The target is a winged helix-turn-helix domain-containing protein from Bacteroidota. Its site spans helices, loops and strands, mixing hydrophobic side chains with charged ones, many of them basic.

Target sequence: MKSAKPIKSLPDDLPDDVFMLGSILFNEQQKTLQIDENTIDLTGTETRVLRIFARQPNQTIERSRLQKEIWEDEGVIVGRSLDMFISKLRKKLETDASVNIVVIRGKGYKLEMGA

The starting design, a 94-residue minibinder: SRERIRRIVMRVVRRFGLGEEEARRAFKRYAREARRRPWFDDEESVEILEAIIAFGFGEEEGEEYLPEIDSYEDDALEWIAEDMARYALELRRQ

This is the structural model for those sequences.
Amino acid sequence: MKSAKPIKSLPDDLPDDVFMLGSILFNEQQKTLQIDENTIDLTGTETRVLRIFARQPNQTIERSRLQKEIWEDEGVIVGRSLDMFISKLRKKLETDASVNIVVIRGKGYKLEMGA
Amino acid sequence: SRERIRRIVMRVVRRFGLGEEEARRAFKRYAREARRRPWFDDEESVEILEAIIAFGFGEEEGEEYLPEIDSYEDDALEWIAEDMARYALELRRQ
């Protein structure tokens, strides 16, 4: 008797712009999430934010680094709104409880996947 | 709750040494400038920011967004307020 369920691997041949987040398929180029048979649209900013996390799952990413990567450190302070885009992404990812963007107190955020 | 959001925003305002009316004006200017940025690619995001500001200063606008804003972690609300407070300090220097 096997002592654990087989770990379901990510599809081996995903294009570079496609990520499996638990059961959710994130397509960066199309700016979509495929959840079961439904497709959810992402805005351009939501896509840029999620891409950074999808490339570094289960790692803390500092808030200042996220802001710099998304907005390229153009000296613009106004209107970055990272935290609001995180909230919007959480709602769009909520159908899979194993996928969460969590606050790391005093540092930033982490995309947690798996359990 | 509105009270929690106001407490967090005003704690940041005080921590940055801002006057309440100074912060109110600067934060509202922050939101007006944010609306003009290309990464604000949906209307709801700017409306939520305006609601956070209104709640922070005890104003009535944006009540429909209260459940969502109240779901933000304290750290997230503090970081949003800190971004605006840094902008307010920059305006003071001009």

All structures and binding effects described here are computed, and none is measured. Each mutant is made from the working design, the best so far, and compared with it.

The first mutant changes Y to R at position 30 and is predicted to be strongly deleterious. The tyrosine, in helix 2, rests against target V78 and G79 and hydrogen-bonds to the G79 backbone. With arginine the complex cannot be modelled reliably, suggesting that a flexible cation replaces this ring poorly.

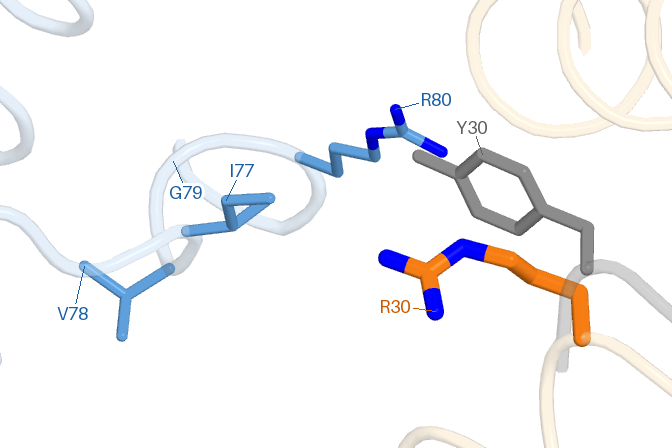
Y to R at position 30, with the old side chain gray, the new one orange and target I77, V78, G79 and R80 blue. These views use one predicted model apiece and draw its polar contacts as dashes; only those that persist from model to model count as bonds in the text.

S to D at position 45, in helix 3, is heavily disfavored by the calculation. Serine only grazes target M84, F85 and K88, yet aspartate leaves the binder's placement uncertain. There may be little room here for a larger, charged group.

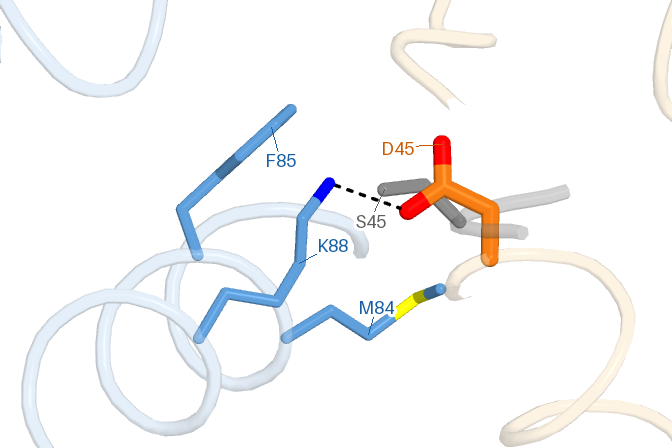
S to D at position 45, with target M84, F85 and K88.

W to L at position 39 is expected to hurt. This loop tryptophan touches target T45, W71, V76 and G79 and hydrogen-bonds to the G79 backbone. Leucine lies instead against target S81, M84 and F85, while binder Y30 and E33 lose target V78. The large ring probably helps position the loop.

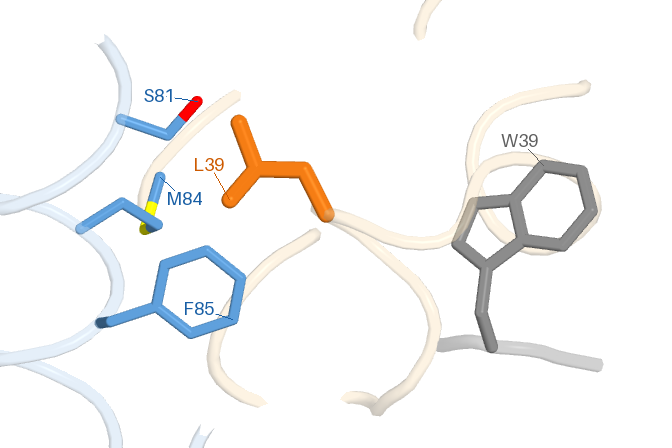
W to L at position 39, the old binder overlaid on the new pose, with target S81, M84 and F85.

D to S at position 83 underperforms badly in silico. The binder's aspartate, in helix 5, forms a salt bridge with target R63 and a hydrogen bond with Q67. Serine yields no dependable complex, so these interactions seem to outweigh repulsion from the target's own D83.

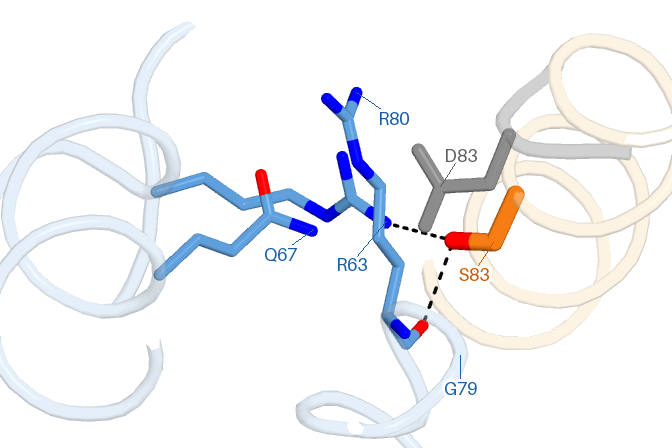
D to S at position 83, with target R63 and Q67.

E to Y at position 68 is predicted to diminish binding sharply. The glutamate, in helix 4, pairs with target K91. Neutral tyrosine cannot make that salt bridge, which may be why no clear binding mode emerges.

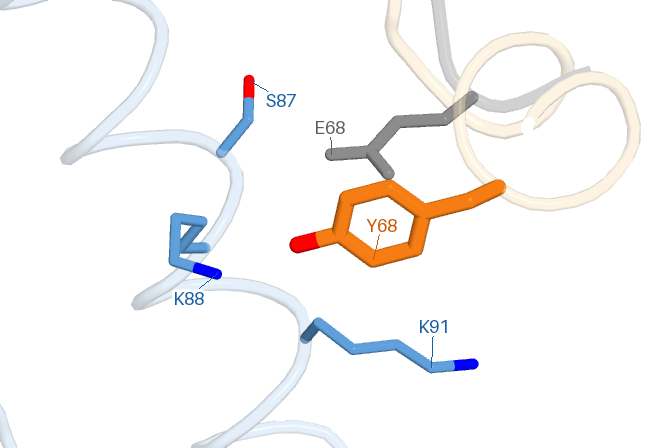
E to Y at position 68, with target S87, K88 and K91.

The next mutant combines F to L at position 40, E to D at position 68 and W to S at position 79, and the calculation disfavors it. Leucine keeps target F85 but loses G79 and S81, and aspartate still pairs with target K91. Serine retains target D83 but gives up tryptophan's broad contact with R63, V103 and G106 through Y109. That loss is a plausible cause, though not an isolated one.

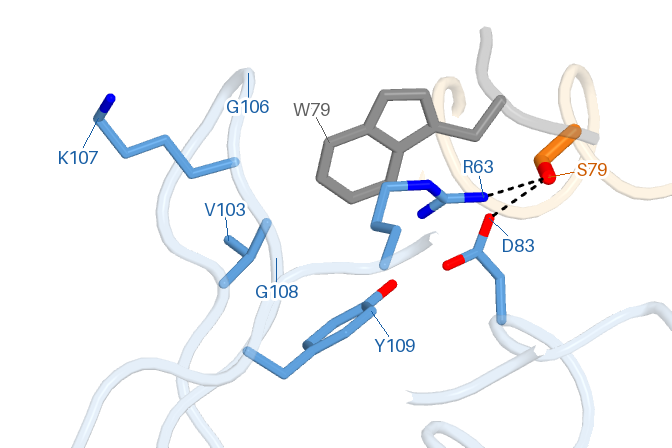
W to S at position 79, with target R63, D83, V103 and Y109.

Together, Y to F at position 30, E to D at position 68 and W to V at position 79 are expected to hurt greatly. Phenylalanine lacks tyrosine's hydrogen-bonding hydroxyl, aspartate has a shorter reach, and valine offers much less surface. The model is too uncertain to show which matters.

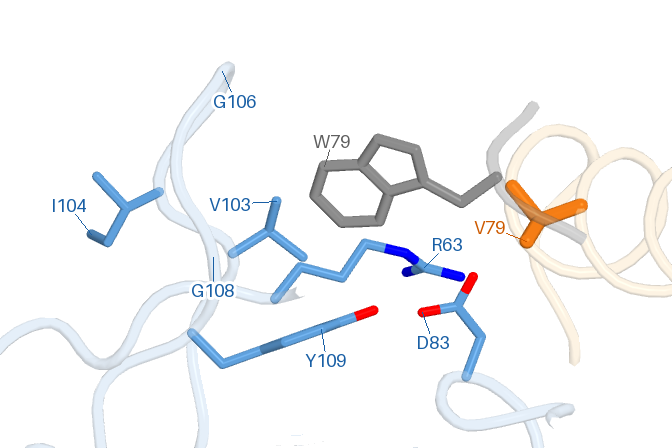
W to V at position 79, with target R63, D83, V103 and Y109.

A mutant with D to S at position 41, S to E at position 45 and Y to R at position 87 underperforms in silico. Position 41 loses its hydrogen bonds to target T43, G44 and T45, and position 87 releases target V78. The new glutamate meets target F85, which binder F40 no longer touches. Any of these changes could contribute.

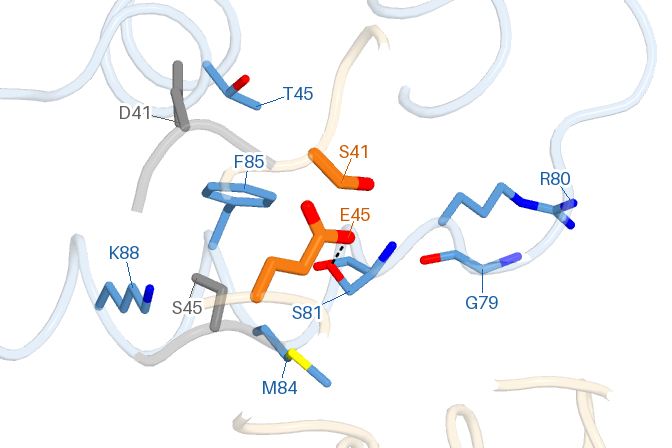
S to E at position 45 and D to S at position 41, with target T45, M84, F85 and K88.

Y to M at position 72 is predicted to be beneficial. The loop tyrosine touches target M84 and S87, whereas methionine keeps only S87, and binder R37 loses target V76. These contacts do not explain the gain. The mutant becomes the working design.

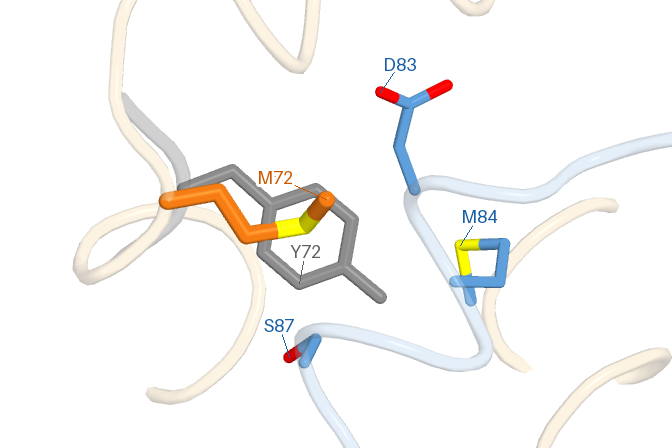
Y to M at position 72, with target D83, M84 and S87.

Combining P to G at position 38, S to D at position 71 and E to A at position 90 is favored by the calculation. Glycine brushes target R80, while the other positions make no lasting contact. Elsewhere, binder E68 gains a salt bridge with target K91, and binder Y30 and W39 lose hydrogen bonds. A freer loop or an acid near the basic surface might help, but the effects cannot be separated. All three edits carry forward.

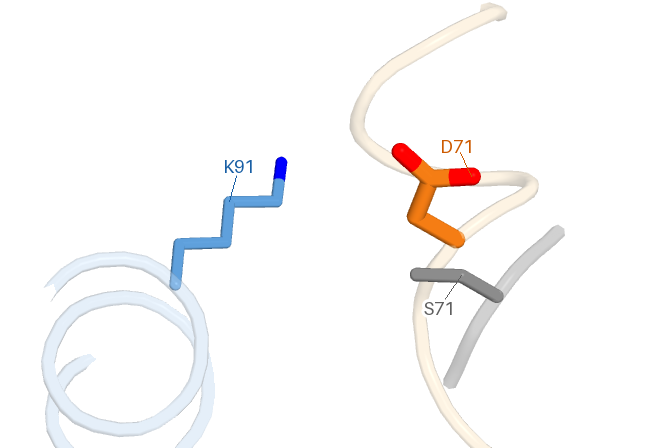
S to D at position 71, with target K91.

R to A at position 37 is predicted to be neutral. In the working design this helix 2 arginine has no stable partner on the target, and alanine finds none either. Arginine stays.

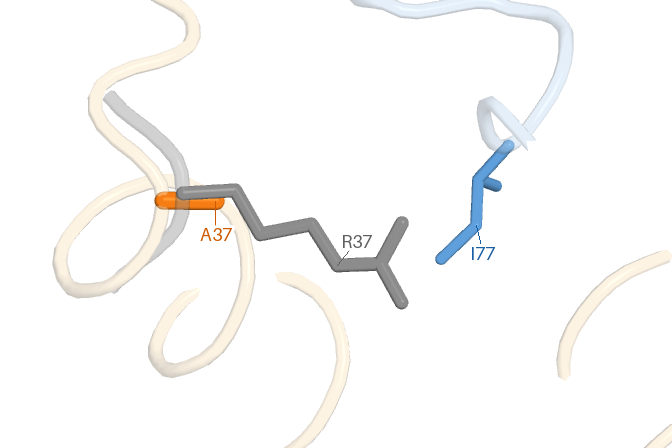
R to A at position 37, with target I77.

R to V at position 37 makes no clear difference in silico and is not kept. Valine also stays clear of the target, so this position appears tolerant of changes in charge and size.

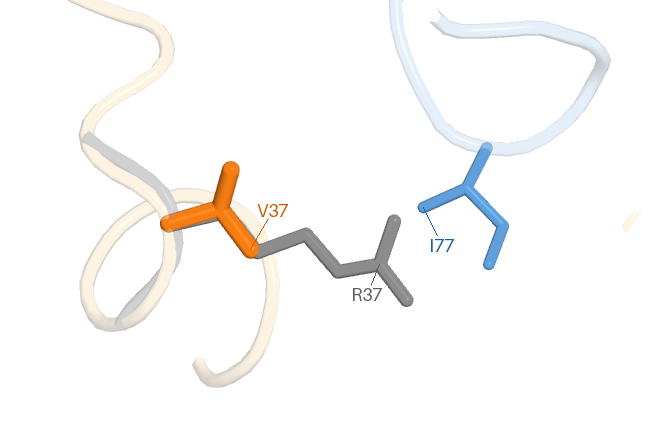
R to V at position 37, with target I77.

D to S at position 83, now made in the updated working design, is strongly disfavored by the calculation. The salt bridge to target R63 gives way to glancing contacts with R63, V78 and R80. Binder E68 also loses target K91, and binder W79 loses target K107. The acid seems important in both backgrounds.

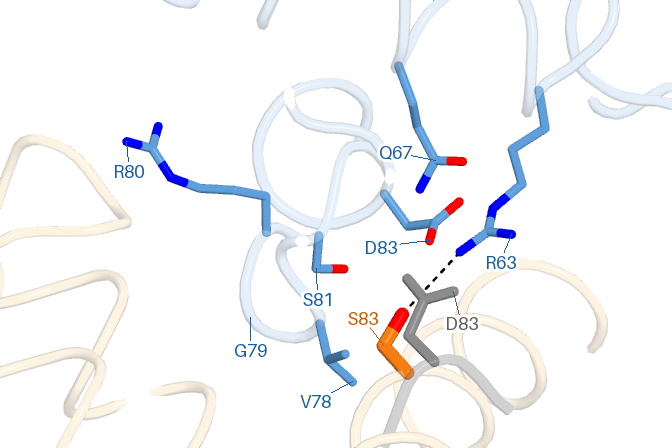
D to S at position 83, with target R63, V78, R80 and D83.

S to W at position 45 is predicted to diminish binding. Tryptophan presses against target M84 and K88, which serine only skims, but binder E68 loses its bridge to target K91. The bulk may shift the binder, consistent with the setbacks in mutants carrying aspartate or glutamate here.

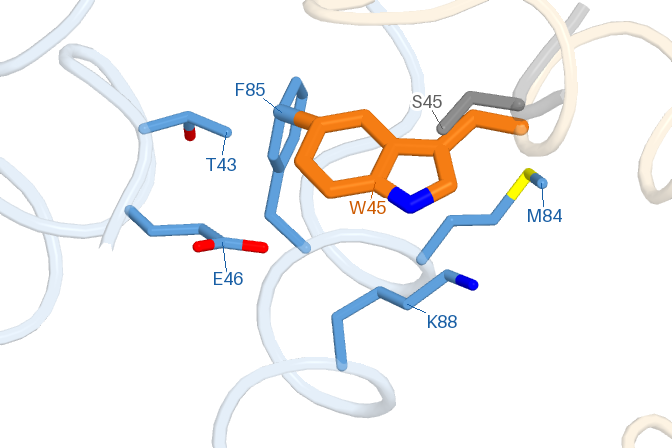
S to W at position 45, with target M84, F85 and K88.

W to F at position 39, D to G at position 41 and R to S at position 86 are jointly predicted to be highly deleterious. Position 39 trades target R80 for a faint touch on W71, and glycine forfeits the hydrogen bonds to target T43 and T45. Serine removes a like charge near target R63, but any relief is apparently outweighed.

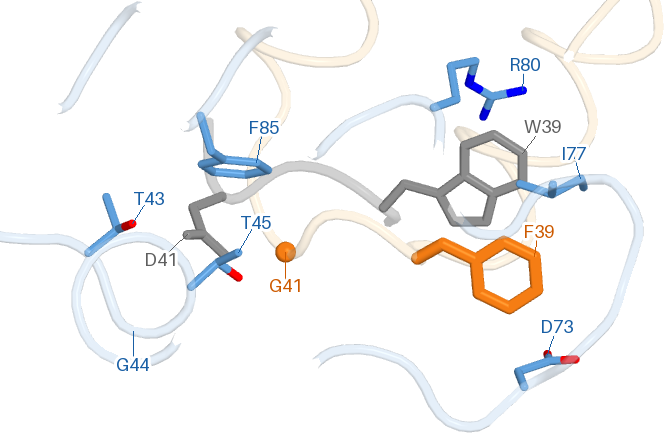
W to F at position 39 and D to G at position 41, with target T43, T45 and R80.

With Y to L at position 30, S to E at position 45 and W to S at position 79, the binder underperforms severely in silico and cannot be placed with confidence. The tyrosine's contacts are marginal by now, so crowding at 45 and loss of the tryptophan are likelier causes, though neither is tested alone in this mutant.

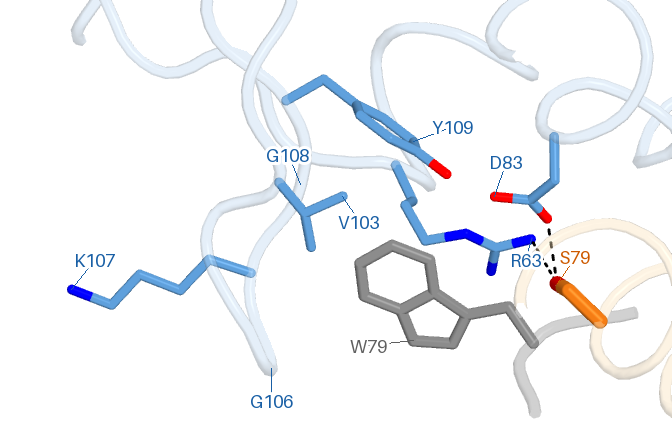
W to S at position 79, with target R63, D83, V103 and Y109.

E to M at position 73 is predicted to boost binding. The loop glutamate forms a salt bridge with target R90 and touches V103. Methionine lies against both and also reaches target Y109. Nonpolar contact here seems worth more than the charge pair, whose formation costs interactions with water. The edit is kept.

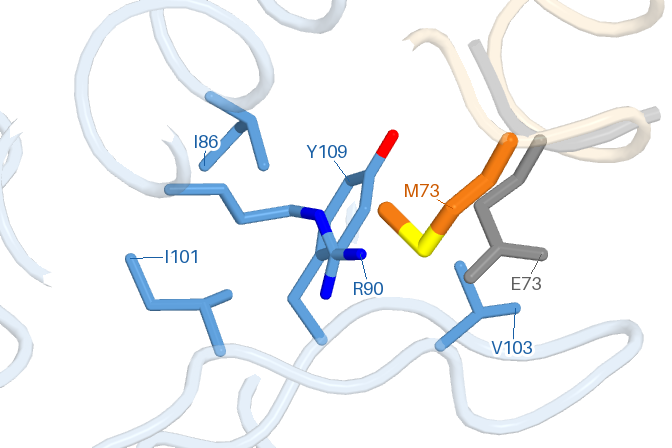
E to M at position 73, with target R90, V103 and Y109.

This last mutant is the best overall and far outperforms the starting design in silico, with a confidently modelled interface. It carries G38, D71, M72, M73 and A90.

Final sequence: SRERIRRIVMRVVRRFGLGEEEARRAFKRYAREARRRGWFDDEESVEILEAIIAFGFGEEEGEEYLPEIDDMMDDALEWIAEDMARYALALRRQ

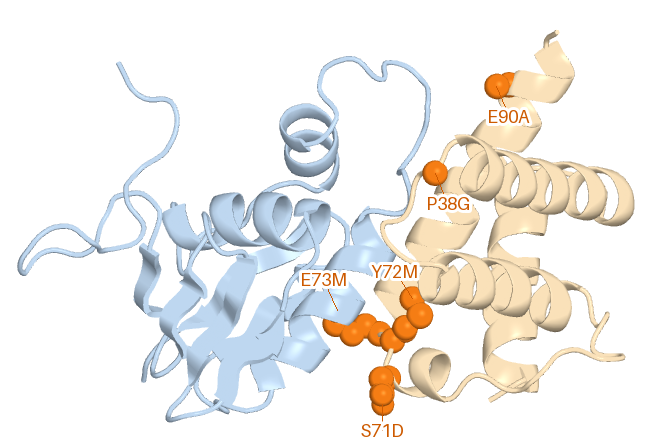
The final complex, with the target pale blue, the binder pale orange and side chains that differ from the start as orange spheres.

The predictions favor a binder that combines nonpolar contacts with well-placed acids. Binder W79 spreads across target R63, D83, V103 and G106 through Y109, with methionine at 73 sharing that patch and methionine at 72 against target S87. In the binder's earlier loop, tryptophan at 39 meets target I77 and R80, and phenylalanine at 40 covers target S81, M84 and F85. Binder Y30 hydrogen-bonds to the backbone of target V78.

Among the binder's acids, D83 pairs with target R63, D42 and E44 with K88, D71 with K91, and D75 with R105, while binder D41 hydrogen-bonds to target T43 and T45. Binder position 37 tolerates alanine or valine. The calculations argue against enlarging binder S45, replacing the acid at 83 with serine, placing arginine at 30 or tyrosine at 68, and shrinking W39. They also disfavor trimming binder W79 or D41, although that evidence comes only from combined edits.